Side-chain changes in an antibody Fv designed against Cas2

The target was the CRISPR-associated endoribonuclease Cas2: MLTVITYDVNTEDPAGQRRLRKVARHCVNYGQRVQNSVFECVADAAEMVRIKNKLVELIDPEKDSLRFYYLGNKYQTKIEHVGAKPTYEAEGFLAL

The starting antibody Fv had the following variable domains: VH: EVQLVESGAEVKKPGSSVKVSCKASGDIPSGFVISWVRQAPGQGLEWMGGIVLRLGRTNYAQKFQGRVTITADESTSTAYMELSSLRSEDTAVYYCARLPSVSTVSSTGGDDGVVWGQGTTVTVSS VL: QSALTQPASVSGSLGQSVTISCTGSSSDVGGYDEISWYQQHPGKAPNLMIYDTKRASGVSNRFSGSKSGNTASLTISGLQAEDEADYYCSSQLDATYHVFGGGTKLTVL

Computed backbone of the complex, before any changes:
């Protein structure tokens, strides 16, 4: 299943800048970065719960936000890319 | 628990290449990153690069950019580090490791995801 | 890019305490993230002792980590002969790579 993860972390102070780095570092282990704050992750439901729970732990809910878009298994027709195509095609699964 | 087992020691001539393997075994999580860290005799630890095992995404230390290639075979849970244009100063022990990060260490301090291979000695001599 | 700076050596007598420092550069907009500490005996792989300020599993409570500003510190209390080893700090810098400090040789007198 594909899940799109987006985040908006308040970086007005050094603590927020650290949270942003931690969020990004966690996401890169599980998904493809497709925009600066947007990751695409292919995972089963149990795996996705674990990924989500860690991300929720890393943010400050009073200052930051996370969004999860669950596109399911038939996600190939739900994604359109226009412009530069960095490493996306190398993932194979998302290019099909 | 995860274990990392590396390939055996190698003796190489200057100008050649070496490819060291690192096989992960056990219950391997999906966000598993394998780093390569070397240590020359009497010297400190030096990070060379890493790979996300399932995704194949790599990152390299600038010092090794252009000489190191890290790859993975997800079907065998094995990472490979190839270092080209070998010199005598490349003589070192090469470790693979899963280094600590927010993904490998729990909020309560558990570190079950942190592990080192046994090290592979590479000797470069004429 | 900036490196983590450690003293080349420290020493202490049995039963005393020592502190090993790890100072990052003043790079970037946020200072350092979590600093890890490793112990390495000759001929062996490094052993994780501390992640940020928390002890790794099975590590004696004689080992503690702290941080203030740009400096992380590893403190070893009640020094024992087996504590004689090399100690390294490490971190992920500004999304480019991991880095290790140069290492500190601890001598137990």

The site centred on a target helix bearing the basic residues R18, R21, K22 and R25, followed by H26, V28, N29 and Y30. It also took in G31, the strand around V42, a second helix carrying E47, K54, E57 and L58, and the loop around F93. Binder residues carry the prefix H: (heavy) or L: (light), target residues have none, and numbering is sequential along each chain. All structures and binding outcomes here were computed, not measured. Each step was compared with the parent, the best design up to that point.

Step 1, H:G31Y + H:V33L + H:S106F, was expected to reduce affinity greatly. In the parent, H:G31 grazed N29 and Y30, H:V33 grazed N29, and H:S106 lay just within reach of K54. The variant could not be placed reliably on the target. The larger side chains may have crowded the interface, though no single change could be blamed.

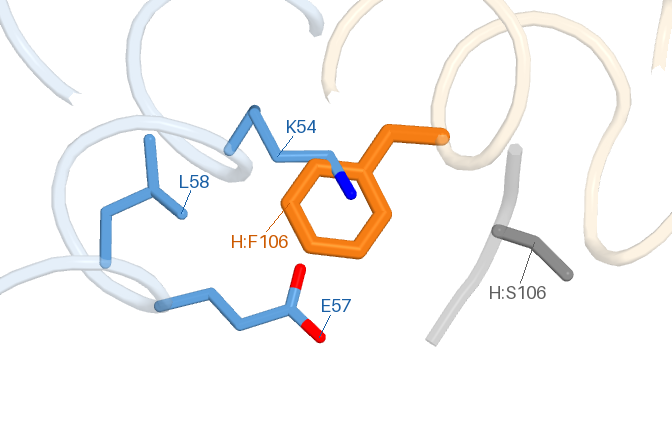
H:S106F is overlaid on the parent's pose near K54, E57 and L58, with the old side chain gray, the new one orange and target residues blue. Throughout, dashed lines are the polar contacts of just the one model drawn; a bond that most other predictions lack is treated as absent in the text.

Step 2 made L:D33W, for a large expected reduction in affinity. This CDR-L1 aspartate had formed salt bridges with R21 and R25. Tryptophan is bulky and uncharged, and no dependable complex emerged with it, suggesting that the arginines favored a carboxylate partner.

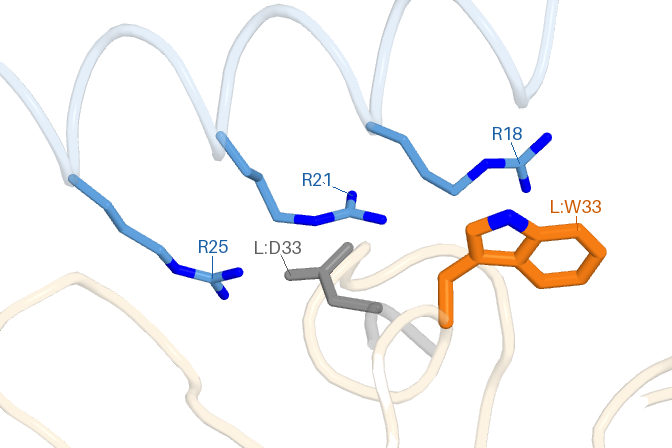
L:D33W is superimposed on the parent's pose beside R18, R21 and R25.

In step 3, H:R57E + L:D33Q was expected to reduce affinity sharply. H:R57 in CDR-H2 had hydrogen-bonded to the backbone of V28 and G31, a donor role that glutamate cannot fill, while glutamine lacks the charge with which L:D33 engaged R21 and R25. Either loss could explain why the variant had no well-defined binding mode.

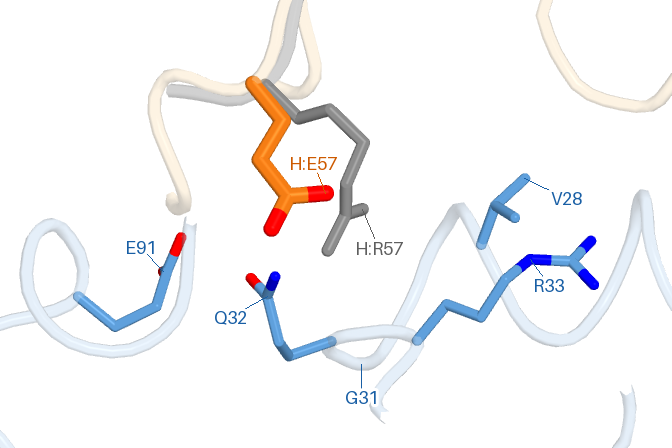
H:R57E is drawn on the parent's pose with V28, G31, Q32, R33 and E91.

Step 4 introduced H:G31I in CDR-H1, and affinity was expected to fall steeply. Glycine had made only glancing contact with N29 and Y30, yet the isoleucine variant could not be positioned with confidence. As with the earlier tyrosine, there may have been too little room, or the loop may have relied on glycine's backbone freedom.

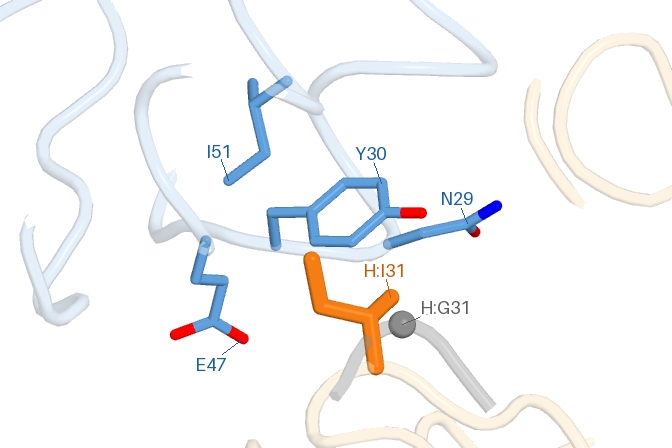
H:G31I is laid onto the parent's pose among N29, Y30, E47 and I51.

Step 5, H:V102G + H:S103T in CDR-H3, was expected to reduce affinity substantially. H:V102 had rested against K22, H26 and L58 while its backbone hydrogen-bonded to K54, and H:S103 had hydrogen-bonded to H26 and N29. The new contacts were uncertain. Glycine presumably left a gap between the helices, and threonine's extra methyl group may have displaced the hydroxyl.

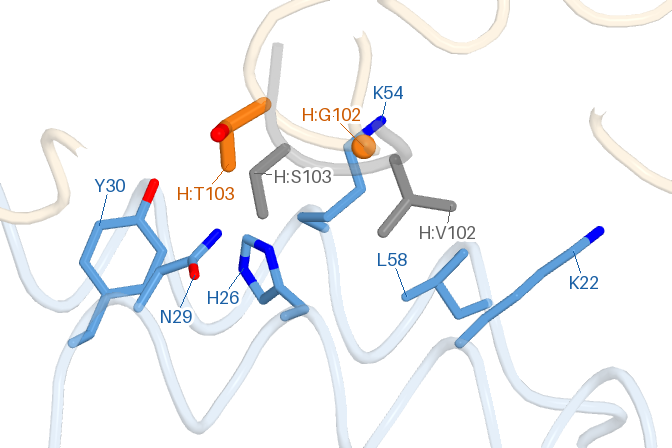
H:V102G + H:S103T is shown on the parent's pose with K22, H26, N29, Y30, K54 and L58.

Step 6 tested H:V102Q alone, again with a large expected reduction in affinity. No reliable arrangement replaced valine's contacts with K22, H26 and L58. A longer, polar side chain probably suited this surface less well than a compact hydrophobic one.

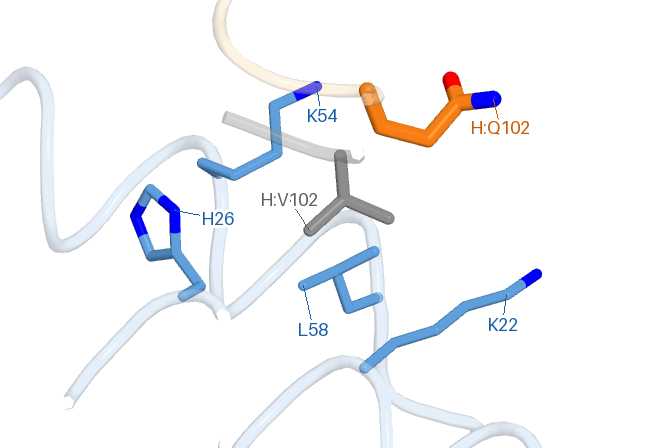
H:V102Q is overlaid on the parent's pose near K22, H26, K54 and L58.

Step 7, H:P29D + L:D28Y + L:Q92E, was expected to enhance affinity, and the variant became the parent. In CDR-H1, where proline had made no lasting contact, H:D29 lay against Y30 and hydrogen-bonded to it, although close to the like-charged E47. Neither L:D28 nor L:Y28 engaged the target steadily. In CDR-L3, L:E92 kept glutamine's packing against R25 without its backbone hydrogen bond. Elsewhere, CDR-H3 gained contacts with R25, K54 and E57, while H:V52 lost its packing with N29 and H:R54 its salt bridge with E47. The Y30 contact and the acid beside R25 were plausible contributors, but neither was tested alone.

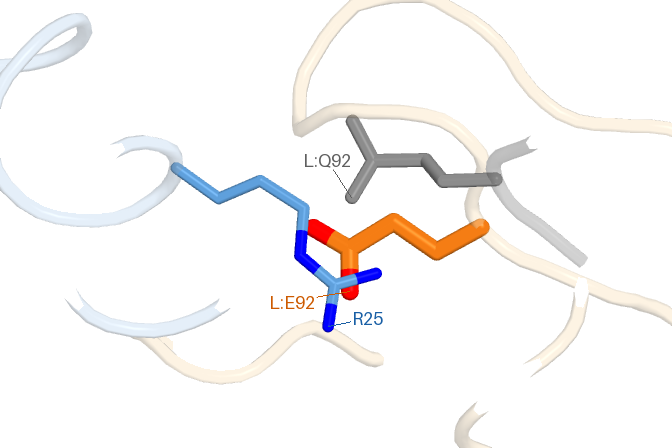
L:Q92E is shown beside R25.

With L:D94E in step 8, affinity was expected to rise, and the change was kept. The CDR-L3 aspartate had only brushed R25, whereas glutamate leaned against F93, probably helped by its additional methylene group. H:R57 also gained a hydrogen bond to N29, and L:A95 settled against R25.

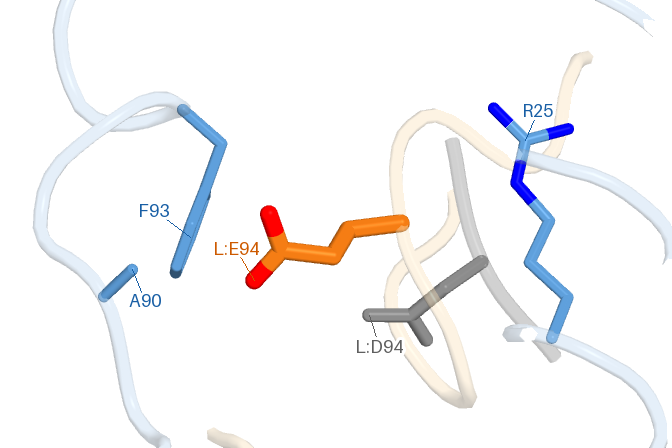
L:D94E appears with R25, A90 and F93.

Step 9 combined H:S103N + L:Y28N + L:E34K and was expected to reduce affinity greatly. In the parent, H:S103 hydrogen-bonded to H26 and N29, L:Y28 skimmed the target's L94 and A95, and L:E34 in CDR-L1 formed a salt bridge with K22. The variant's placement was unresolved. Setting lysine opposite K22 was a likely penalty, though the other changes may have contributed.

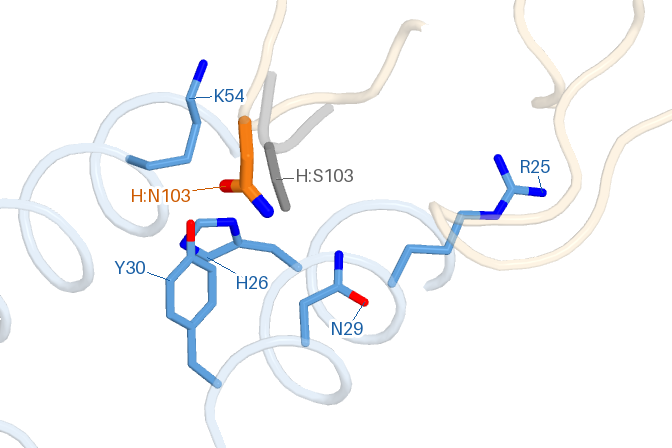
H:S103N is superimposed on the parent's pose with R25, H26, N29, Y30 and K54.

Step 10, H:D29K + H:V102G + H:S107G, brought a steep expected drop in affinity. It removed the aspartate bonded to Y30, the valine lying against K22 and H26, and a serine in marginal contact with E57. No trustworthy complex was obtained. This echoed step 5, although H:V102G was isolated in neither case.

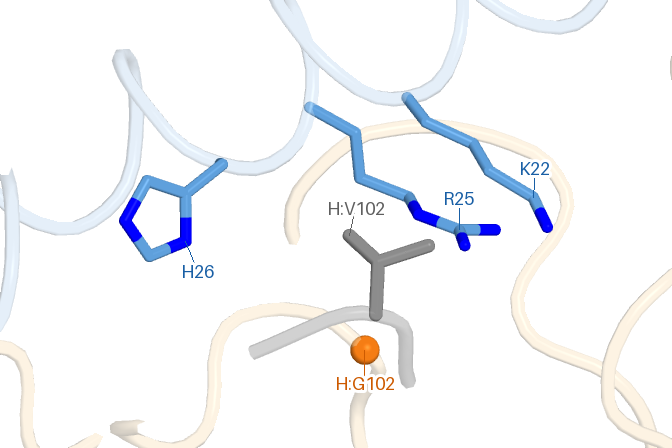
H:V102G is shown with K22, R25 and H26.

In step 11, H:V114A + L:A95S was expected to enhance affinity, and both changes were carried forward. Alanine in CDR-L3 had contacted R25 and V28; serine stayed against V28 and added a hydrogen bond to N29, as a small hydroxyl side chain can with little extra bulk. H:S103 gained packing with Y30 and L:D33 a salt bridge with R18. Against this, L:K67 came near the like-charged R18, and hydrogen bonds from the H:S30 backbone to E47 and from H:R57 to N29 lapsed. Neither H:V114 nor H:A114 in CDR-H3 touched the target consistently, but an indirect contribution remained possible.

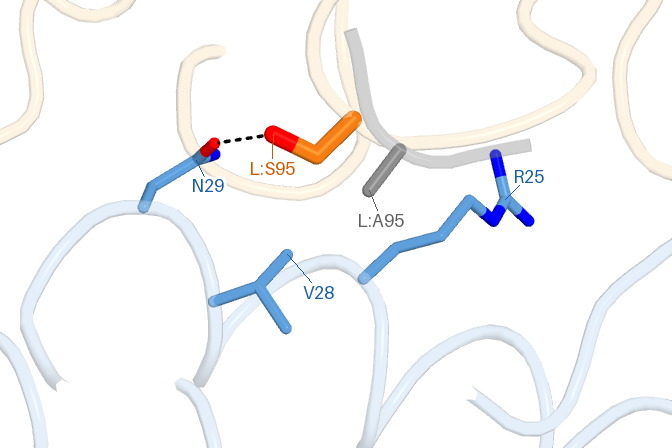
L:A95S is drawn with R25, V28 and N29.

Step 12 made H:V52S + H:S103H, with a large expected reduction in affinity. Serine in CDR-H2 lost valine's packing against N29, and histidine remained against Y30 but gave up the hydrogen bonds to H26 and N29. H:L55 also lost its packing with Y30 and G31, and L:D33 its salt bridge with R18. A smaller residue at one position and a larger one at the other apparently spoiled the fit around N29.

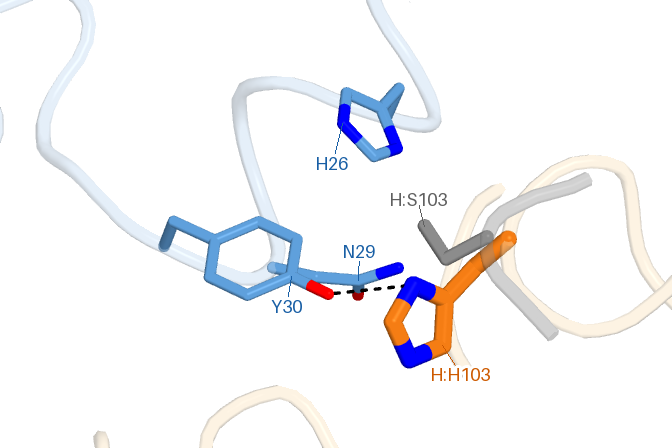
H:S103H appears beside H26, N29 and Y30.

Step 13, L:E92Y, was expected to reduce affinity. By then, L:E92 had a salt bridge, a backbone hydrogen bond and packing with R25. Tyrosine preserved all but the salt bridge, suggesting that the charge itself mattered. K22 exchanged L:E34 for L:D52 as its partner, and packing was lost between H:V52 and N29 and between H:S103 and Y30.

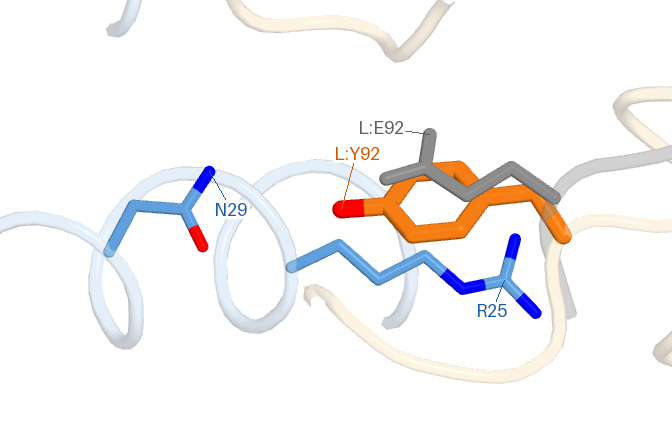
L:E92Y is shown near R25 and N29.

For step 14, H:L55V + H:V105A + L:S95K, affinity was expected to fall sharply. The shorter H:V55 no longer reached Y30 and G31, while H:A105 retained the backbone hydrogen bond to K54. Lysine traded serine's V28 packing and N29 hydrogen bond for faint contacts with V28, Y88, E89 and E91. H:V52 also lost its packing with N29, and L:E92 its backbone bond to R25. The contacts implicated H:L55V and L:S95K without separating them.

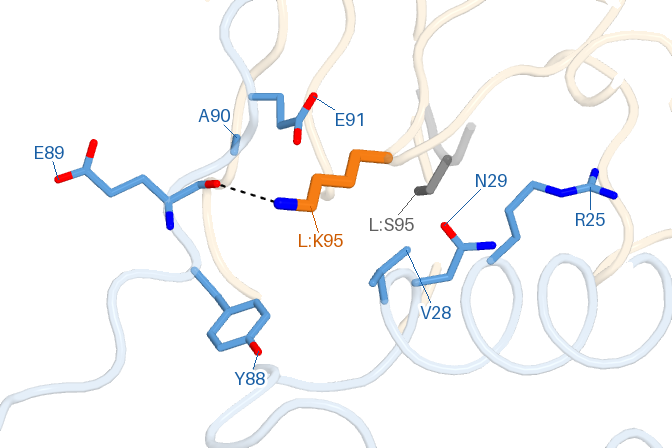
L:S95K is drawn with R25, V28, N29 and the stretch from Y88 to E91.

Step 15, H:R57K + L:D33R, was expected to reduce affinity greatly. Lysine kept the hydrogen bond to the V28 backbone but lost arginine's packing there. L:R33 made no stable contact where aspartate had bridged R18, R21 and R25, probably because like charges repelled. L:Y32 gained packing against R18 and R21, and L:D52 a salt bridge with K22, but other contacts with R25, V28 and Y30 disappeared.

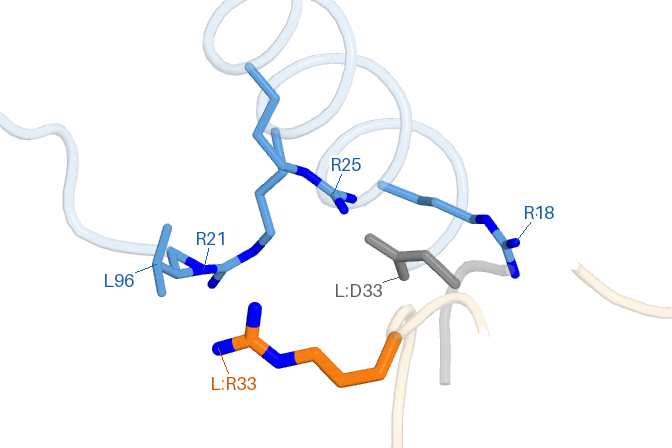
L:D33R appears with the target's R18, R21, R25 and L96.

The best design came from step 11 and carried H:P29D + H:V114A + L:D28Y + L:Q92E + L:D94E + L:A95S. Together these changes were expected to enhance affinity greatly over the start, with an interface modelled at moderate confidence.

Its sequence was: VH: EVQLVESGAEVKKPGSSVKVSCKASGDIDSGFVISWVRQAPGQGLEWMGGIVLRLGRTNYAQKFQGRVTITADESTSTAYMELSSLRSEDTAVYYCARLPSVSTVSSTGGDDGAVWGQGTTVTVSS VL: QSALTQPASVSGSLGQSVTISCTGSSSYVGGYDEISWYQQHPGKAPNLMIYDTKRASGVSNRFSGSKSGNTASLTISGLQAEDEADYYCSSELESTYHVFGGGTKLTVL

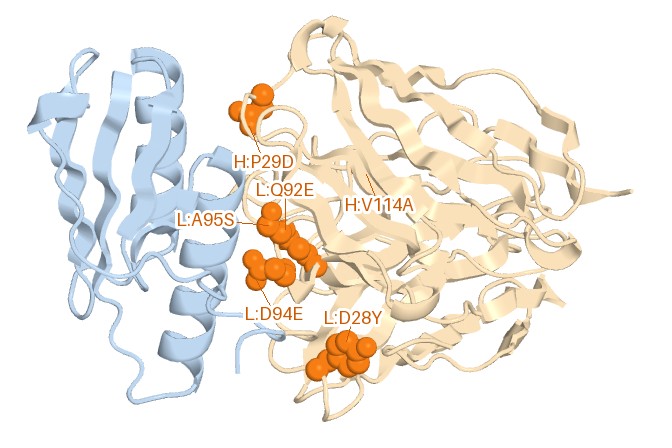
The final complex shows the target in pale blue and the binder in pale orange, with side chains that differ from the start as orange spheres.

Overall, the predictions favored an acidic light-chain surface facing R18, R21, K22 and R25, supplied by L:D33, L:E34 and L:E92 with help from L:D52. Around N29 they favored the small hydroxyl side chains of H:S103 and L:S95. Aliphatic residues supplied close packing, with H:V102 between the helices, H:V52 against N29, and H:L55 against Y30 and G31. H:R54 and H:R57 donated hydrogen bonds to the target backbone, H:D29 bonded to Y30, and L:Y28 and L:L93 met F93.

The predictions disfavored removing or reversing the charges facing the basic helix, adding bulk at H:G31, and making H:V102 polar. Variants that enlarged H:S103 or L:S95, or trimmed the aliphatic contacts, also fared poorly, though that evidence came only from combined changes.